The target was a thioredoxin family protein from Paenibacillus.

Target sequence: MNGQVPSDIDLLYLYSPLCGTCNVASRMLDVVEHLLPELRFERLNVNEVPDLAQAYQVESVPCLLIWRTIEVKRNQQDLISHNVFVYPQKIYAFHSIPYLYERLRGGGMDDSSR

Starting nanobody, numbered sequentially along its chain: QVQLVESGGGLVQAGGSLRLSCAASGYPVSGYTHGWFRQAPGKEREGVAAMLRVRGITLYADSVKGRFTISRDKGKNTVYLQMDSLKPEDTATYYCAAREPGSGSTSYDQWGQGTQVTVSS

Co-folded model of the target and the binder:
């Protein structure tokens, strides 16, 4: 973690209709999406996107791909202030709504003291 | 109000190319997921290509991979479908569609009127 709070997080959730744990993960993500409306979020049936799954080395479903846009404000680097992470982080274990919330709310500042 | 207008359809010989345009108004194209769909007479409408609002990821149906390319131009607020190596099987009415943020995720809410593509053998 770069120690910065990202202003934008992009999410891609991959599932299969035949996957029971995907239903549970989907319900958790419904709650998180309501709690974090700034998330840019898509859900895709993995069977409809095999090339995408291969490109990101998705091993199983459910899988959440997470891209973080991080603004880095430095004197010499103001011009390259976002999209520093090209390859996404992957989550296969969803655990709980609090776990997902903490992971997705921008990474580490944490307790939204404000 | 969100509106989508397709253009660029027409008659072309097999092996030829066409570029479809989908002019969007009422929203920035980068904020929405777009899809191109097609429907031939007597058949179900099928997805052809999509560009996700997430990272601009592009998706293609197997039947068009390597031949069709979806793209967008933020300055013209337009989404394109470049169709190369066209086959008679590509003959259909082509529709541009957009999915609004927060609209239920799996369905496209906004549709254009369609443009006819006819590929002669």
């Amino acid at each position: 973690m770069n120690g910065q709070v990202p202003s934008d997080i992009d999410l891609l959730y991959l599932y299969s209709p035949l996957c029971g744990t995907c239903n549970v993960a989907s319900r958790m993500l419904d709650v998180v999406e309501h709690l974090l409306p700034e998330l840019r979020f898509e859900r895709l049936n993995v069977n409809e996107v095999p090339d995408l799954a291969q490109a990101y080395q998705v091993e199983s479903v459910p899988c959440l791909l997470i891209w973080r846009t991080i603004e880095v404000k430095r004197n010499q680097q103001d011009l390259i202030s976002h999209n520093v992470f090209v390859y996404p982080q992957k989550i296969y274990a969803f655990h709980s709504i609090p776990y997902l919330y903490e992971r997705l709310r921008g990474g580490g500042m944490d307790d939204s003291s404000r | 109000q969100v509106q989508l207008v397709e253009s660029g359809g027409g008659l072309v010989q097999a092996g030829g190319s066409l570029r479809l345009s989908c002019a969007a108004s009422g929203y920035p194209v980068s904020g929405y997921t777009h899809g191109w769909f097609r429907q031939a007479p007597g058949k179900e409408r099928e997805g052809v290509a999509a560009m996700l609002r997430v990272r601009g990821i592009t998706l293609y149906a197997d039947s068009v991979k390597g031949r069709f390319t979806i793209s967008r131009d933020k300055g013209k607020n337009t989404v394109y479908l470049q169709m190369d190596s066209l086959k008679p099987e590509d003959t259909a009415t082509y529709y541009c569609a957009a999915r609004e943020p927060g609209s239920g995720s799996t369905s496209y809410d906004q549709w254009g009127q369609g443009t006819q593509v006819t590929v002669s053998s």

Every structure and binding outcome here was computed, and none was measured in an experiment.

## Variant 1

The predicted outcome of aspartate in place of Ser30 and arginine in place of Gly104 was no real change in binding. Neither original binder residue had a steady contact. In CDR1, the new Asp30 hydrogen-bonded through its backbone to target Arg40, while in CDR3, Arg104 formed a salt bridge with the target's own Asp30. The contacts did not explain why these additions brought no gain, and the starting design remained the running best.

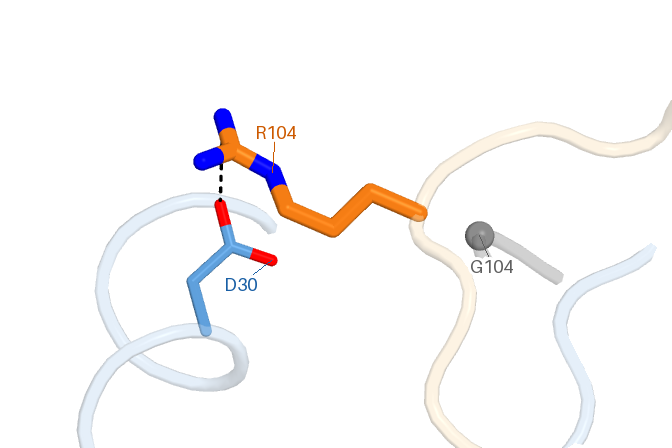
Arginine in place of Gly104 beside target Asp30, with the old side chain gray, the new one orange and target residues blue. These views use one predicted model apiece and draw its polar contacts as dashes; the text goes by what most predictions agree on, which may be fewer bonds.

## Variant 2

As for aspartate in place of Ser30 and asparagine in place of Gly102, the binder was predicted to bind about as well as before. This time binder Asp30 found no steady partner. Asn102 in CDR3 only grazed target Glu33, Pro37 and Leu39, and binder Ile57 lost its packing against target Leu52. Neither mutation was kept.

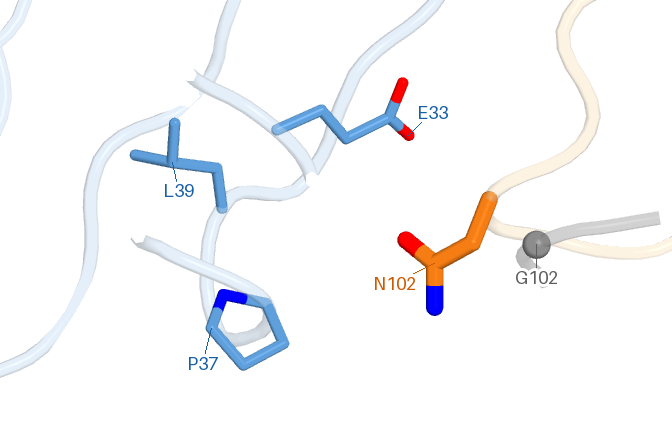
Asparagine in place of Gly102, with target Glu33, Pro37 and Leu39.

## Variant 3

With tyrosine in place of Ser30, methionine in place of Leu52, glycine in place of Arg55 and leucine in place of Ile57, predicted binding fell steeply. In the running best's CDR2, Leu52 lay against target Glu42, Ile57 against target Leu52, and Arg55 against target Trp67 while salt-bridging target Asp10. The variant could not be placed reliably, so its contacts were unknown and no single mutation could be blamed.

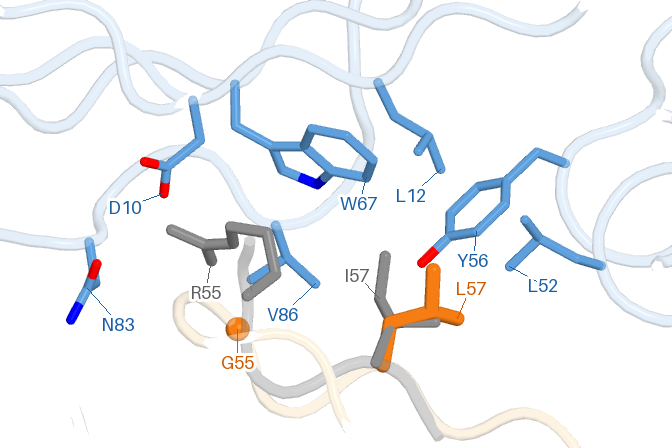
Glycine in place of Arg55 and leucine in place of Ile57, overlaid on the earlier pose near target Asp10, Leu52 and Trp67.

## Variant 4

The computed outcome of alanine in place of Val54 and glycine in place of Arg55 was a large loss of binding. Binder Val54 had nestled among target Leu11, Phe41, Glu42 and Trp67, with its neighbor reaching Asp10. No dependable complex emerged. Trimming both side chains probably removed much of CDR2's packing, and glycine may also have loosened the loop.

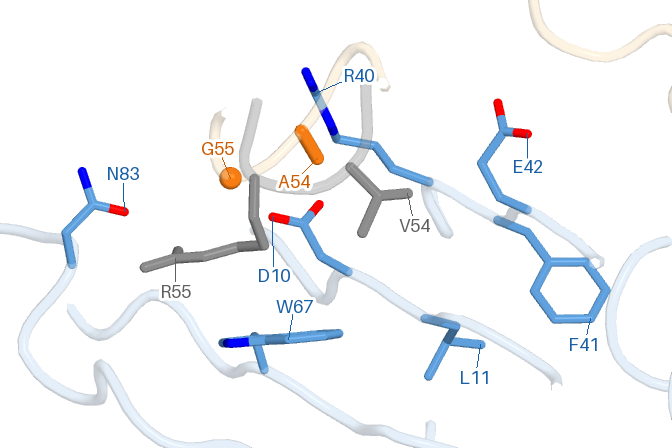
Alanine in place of Val54 and glycine in place of Arg55, overlaid on the earlier pose near target Asp10, Leu11, Phe41 and Trp67.

## Variant 5

As for aspartate in place of Ser30, lysine in place of Arg99, asparagine in place of Gly102 and arginine in place of Gly104, the binder ended up with better predicted binding. Where glycine had made no steady contact, Arg104 salt-bridged target Asp30 and hydrogen-bonded to target Ser26, although it lay against the like-charged target Arg43. Lys99 preserved the salt bridge to target Glu42, while binder Asp30 and Asn102 had no steady partners. The unchanged Ser103 gained a hydrogen bond to target Glu33 and packing against Phe41, whereas binder Ile57 and Leu59 lost contact with target Leu52 and Leu44, respectively.

Closer engagement of CDR3 plausibly supplied the gain. Only Lys99 had not been tried before, but it may have depended on the others. All four mutations were carried forward in the new running best.

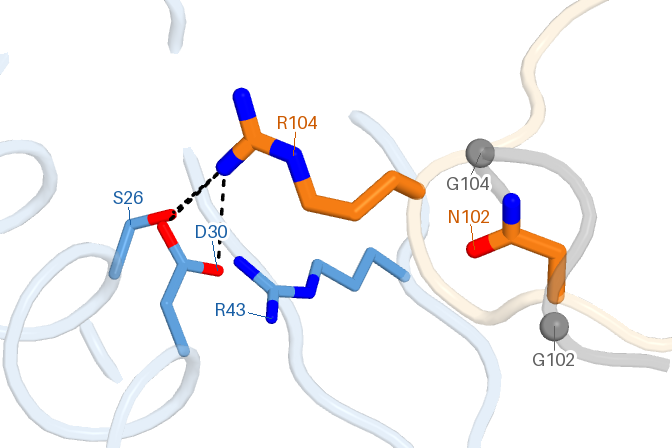
Arginine in place of Gly104 and asparagine in place of Gly102, with target Ser26, Asp30 and Arg43.

## Variant 6

With proline in place of Leu52, serine in place of Arg53, tryptophan in place of Arg55 and tyrosine in place of Arg104, modelled binding dropped sharply. The binder's arginines had engaged the target's Phe41 backbone, Asp10 and Asp30, respectively, and the leucine had touched Glu42. The new arrangement was too uncertain to read. Losing so much positive charge opposite an acidic patch was a plausible cause, as was distortion of CDR2 by proline.

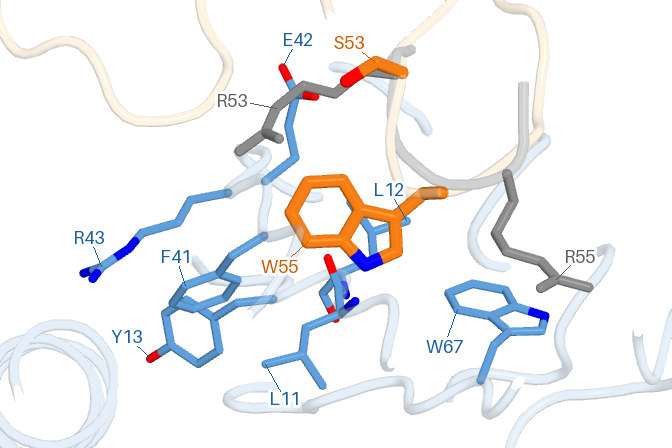
Tryptophan in place of Arg55 and serine in place of Arg53, overlaid on the earlier pose near target Phe41, Glu42 and Trp67.

## Variant 7

The outcome of methionine in place of Arg53 and tyrosine in place of Ser103 was a large predicted loss of binding. Binder Arg53 had hydrogen-bonded to the backbone of target Phe41, and Ser103 to target Glu33 while fitting against Phe41 and Arg43. No trustworthy placement was found. Methionine's side chain cannot donate a hydrogen bond and tyrosine needs much more room than serine, so either could have contributed.

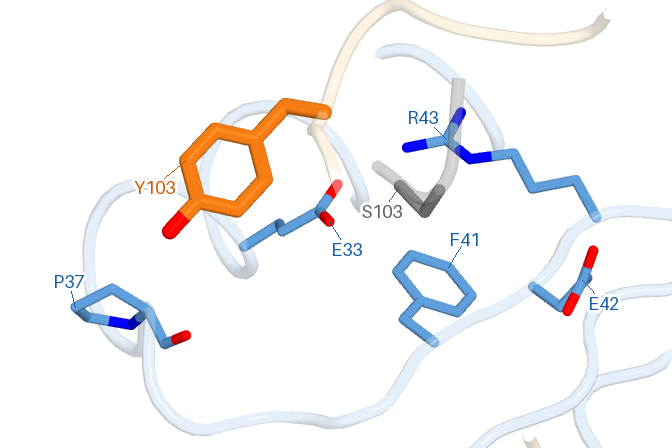
Tyrosine in place of Ser103, overlaid on the earlier pose near target Glu33, Phe41 and Arg43.

## Variant 8

As for phenylalanine in place of Arg55 and glutamate in place of Leu59, the binder was expected to bind far worse. Its position on the target was unresolved. Phenylalanine could not reproduce the salt bridge to target Asp10, and glutamate put a charge where leucine had rested on the nonpolar target Val49. Either mismatch might have unsettled CDR2.

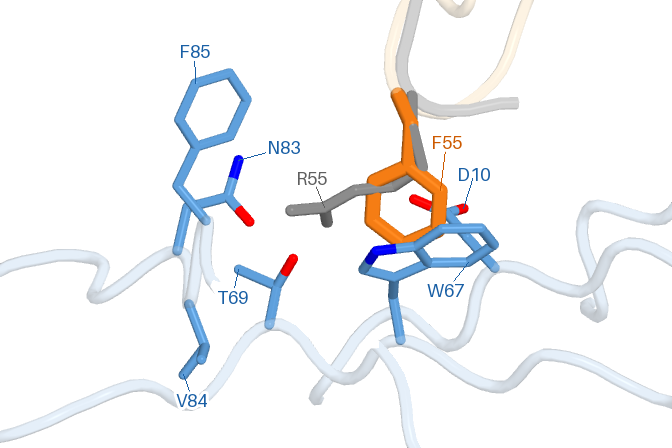
Phenylalanine in place of Arg55, overlaid on the earlier pose near target Asp10 and Trp67.

## Variant 9

With arginine in place of Thr33 and asparagine in place of Arg53, predicted binding fell. In CDR1, Arg33 replaced threonine's hydrogen bond to target Glu42 with a salt bridge. Asn53 made a backbone hydrogen bond to that same glutamate, where arginine had bonded to target Phe41. Meanwhile, binder Lys99 lost its bridge to Glu42, and Ser103 let go of target Glu33 and Phe41. The new salt bridge seemed to come at the expense of CDR3.

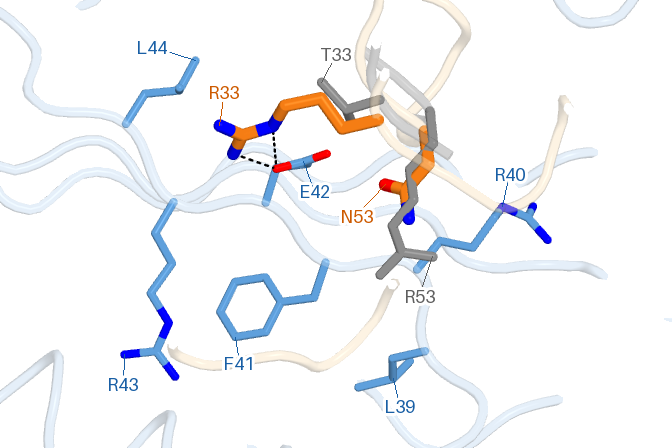
Asparagine in place of Arg53 and arginine in place of Thr33, with target Phe41, Glu42 and Arg43.

## Variant 10

The modelled outcome of tyrosine in place of Leu52, histidine in place of Arg53, arginine in place of Ile57 and threonine in place of Ser103 was a severe loss of binding. The replaced binder residues had between them contacted target Glu33, Phe41, Glu42, Arg43 and Trp67. With both CDR2 and CDR3 altered and no reliable complex to inspect, the cause stayed open.

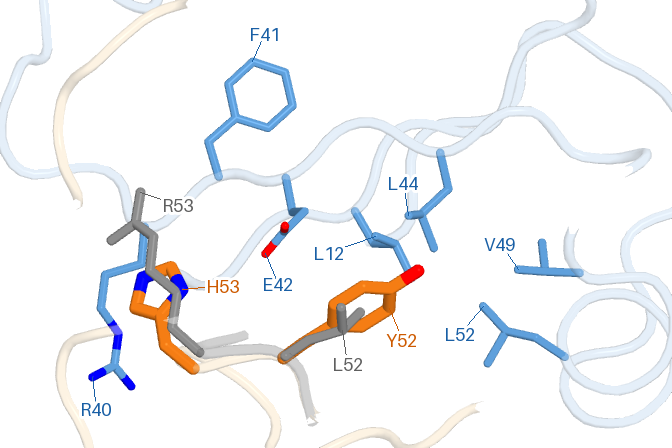
Tyrosine in place of Leu52 and histidine in place of Arg53, overlaid on the earlier pose near target Phe41, Glu42 and Leu44.

## Variant 11

As for serine in place of Asp30, glycine in place of Arg55, arginine in place of Lys99 and glycine in place of Arg104, the binder ended up with far weaker predicted binding. It shifted on the target. Ser30 and Gly55 made backbone hydrogen bonds to target Arg40 and Asp10, respectively, and Arg99 still paired with target Glu42, but the salt bridges to target Asp10 and Asp30 were gone. Binder Arg53 left the target's Phe41 backbone for the like-charged Arg40, and Ser103 lost target Glu33 and Phe41. The glycines probably deprived both loops of their anchors.

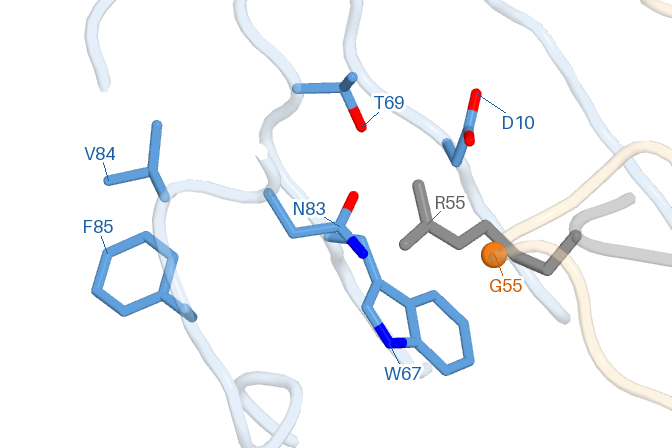
Glycine in place of Arg55, with target Asp10 and Trp67.

## Variant 12

With phenylalanine in place of Leu59 and leucine in place of Ser103, computed binding fell a long way. Binder Leu59 had touched target Val49, and Ser103 had hydrogen-bonded to target Glu33. The variant's own contacts could not be established. Both replacements added bulk, and leucine lacked serine's hydroxyl, so crowding or a lost hydrogen bond may have been responsible.

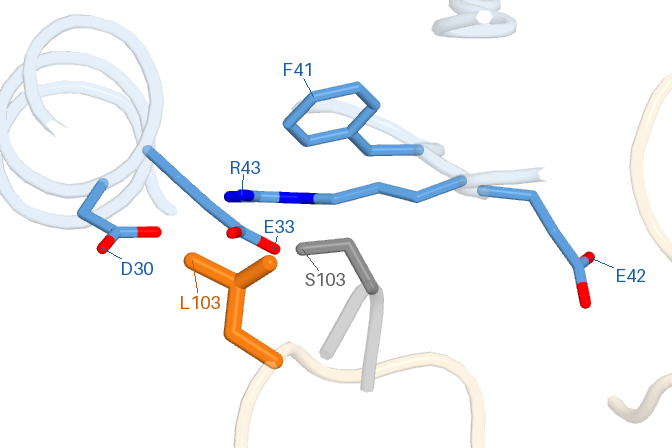
Leucine in place of Ser103, overlaid on the earlier pose near target Glu33, Phe41 and Arg43.

## Variant 13

The predicted outcome of isoleucine in place of Leu52 and tyrosine in place of Ser103 was a large loss of binding. Binder Ile52 leaned on target Leu12 and Leu44 instead of Glu42. Tyr103 lay against target Asp30 and Arg43 without serine's bond to Glu33, and neighboring Arg104 lost its hydrogen bond to target Ser26. This suggested that the ring disrupted CDR3's polar contacts, though isoleucine could have shared the blame.

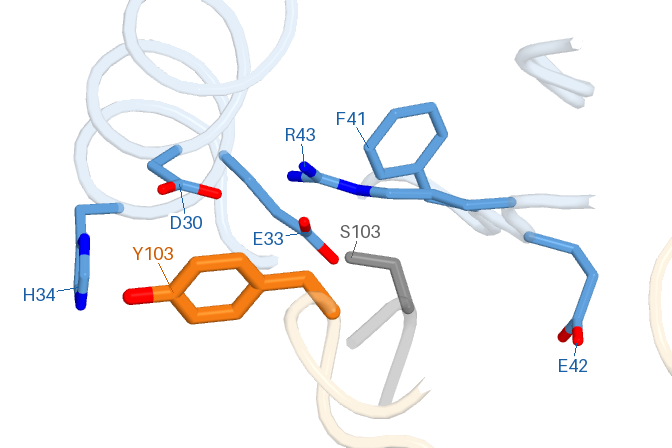
Tyrosine in place of Ser103, with target Asp30, Glu33 and Arg43.

## Variant 14

As for arginine in place of Leu52, phenylalanine in place of Arg55, tyrosine in place of Leu59 and isoleucine in place of Arg104, the binder was predicted to bind much worse. No convincing geometry emerged. Nonpolar side chains could not sustain the salt bridges to target Asp10 and Asp30, and the leucines' larger replacements may have fitted poorly beside target Glu42 and Val49.

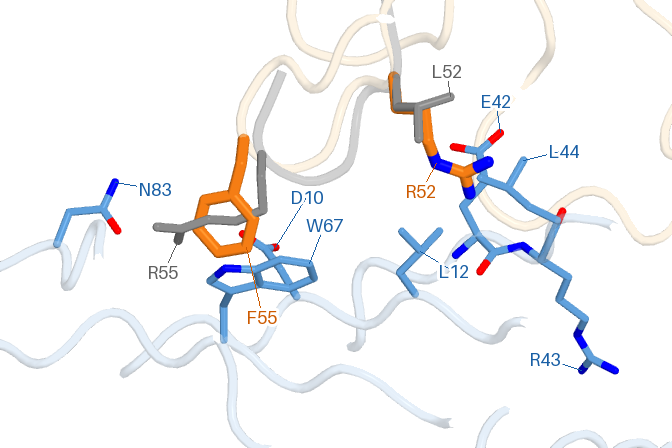
Phenylalanine in place of Arg55 and arginine in place of Leu52, overlaid on the earlier pose near target Asp10, Glu42 and Trp67.

## Variant 15

With arginine in place of Gly31 and glutamine in place of Arg55, predicted binding rose. Gly31 in CDR1 had lacked a steady contact, but Arg31 hydrogen-bonded to the backbone of target Glu38 and lay along target Arg40 despite their like charges. Gln55 exchanged the salt bridge to target Asp10 for side-chain and backbone hydrogen bonds, and stayed against target Trp67. Binder Val54 also gained packing against Arg40.

Position 55 therefore appeared able to do without a charge, given a long polar side chain. The mutations' separate shares were unknown, and both were carried forward in the new running best.

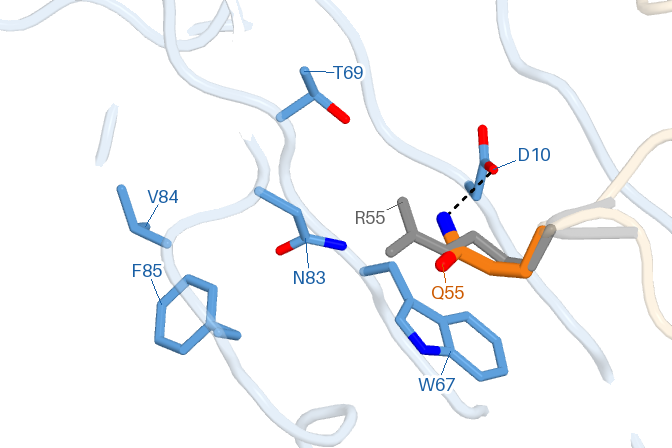
Glutamine in place of Arg55, with target Asp10 and Trp67.

## Variant 16

The computed outcome of glutamate in place of Asp30 and threonine in place of Arg31 was a loss of binding. In the running best, binder Asp30 had formed a salt bridge with target Arg40, which Glu30 merely brushed. Thr31 retained none of arginine's contacts with target Glu38 and Arg40. Binder Val54 also parted from Arg40, Ser103 lost its backbone bond to target Glu33, and binder Asp62 approached the like-charged target Asp51. The original CDR1 pair apparently suited this site in reach as well as charge.

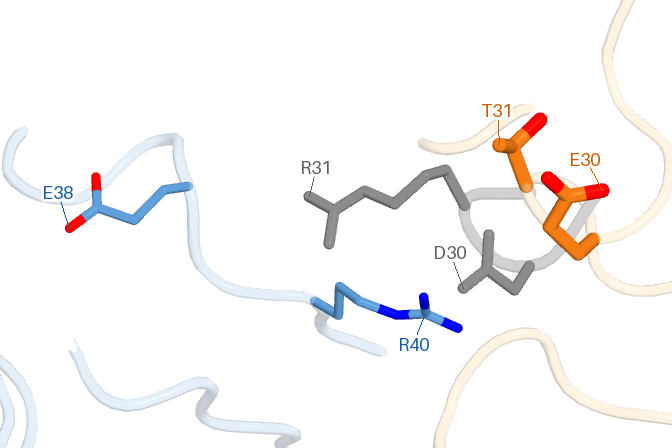
Threonine in place of Arg31 and glutamate in place of Asp30, with target Glu38 and Arg40.

## Variant 17

As for tyrosine in place of Leu52 and serine in place of Gln55, the binder ended up with far poorer modelled binding. It could not be positioned with any assurance. Serine was perhaps too short to engage target Asp10 and Trp67 as glutamine had, and tyrosine may have crowded the site beside target Glu42. The running best was unchanged.

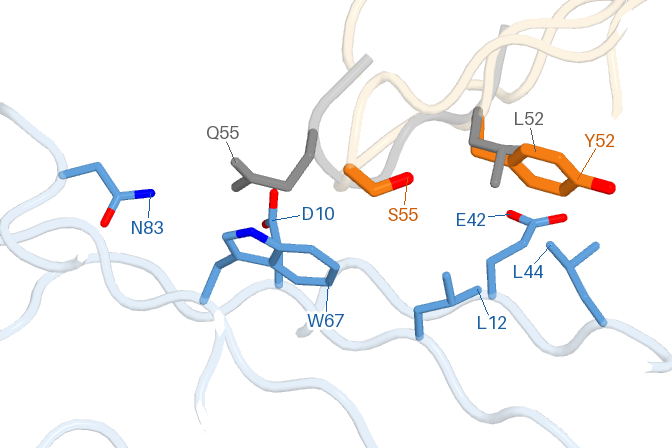
Serine in place of Gln55 and tyrosine in place of Leu52, overlaid on the earlier pose near target Asp10, Glu42 and Trp67.

## Overall design

Variant 15 was the best overall, predicted to bind far better than the start, with moderate confidence in its interface. It differed from the starting nanobody by carrying Asp30, Arg31, Gln55, Lys99, Asn102 and Arg104.

Final sequence: QVQLVESGGGLVQAGGSLRLSCAASGYPVDRYTHGWFRQAPGKEREGVAAMLRVQGITLYADSVKGRFTISRDKGKNTVYLQMDSLKPEDTATYYCAAKEPNSRSTSYDQWGQGTQVTVSS

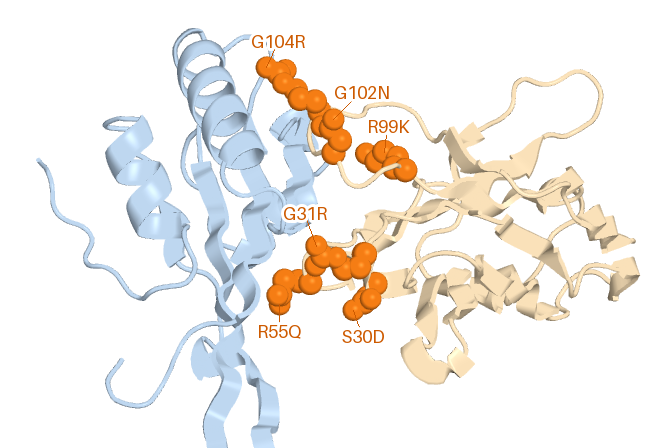
The whole final complex, with the target pale blue, the binder pale orange and side chains that differ from the start as orange spheres.

The predictions favored a binder that surrounded target Glu42, with a hydrogen bond from Thr33, packing from Leu52 and salt bridges from Arg53 and Lys99. Binder Arg53 also held the target's Phe41 backbone. Aliphatic side chains at binder positions 54, 57 and 59 covered target Leu11, Phe41, Val49, Leu52 and Trp67, and framework Lys65 paired with target Asp51. Position 55 fared best with a long hydrogen-bond donor, glutamine or arginine, facing target Asp10.

In CDR3, the predictions favored a small polar serine at 103 for target Glu33, beside an arginine at 104 for target Ser26 and Asp30. In CDR1, they favored aspartate at 30 and arginine at 31 around target Arg40 and Glu38.

Because mutations always came in groups, the cautions for individual positions were inferences. The predictions argued against glycine, serine or aromatic rings at binder position 55, added bulk at 103, shrinking Val54, replacing binder Leu52, Arg53, Leu59 or Arg104, and crowding target Glu42 with an arginine at 33.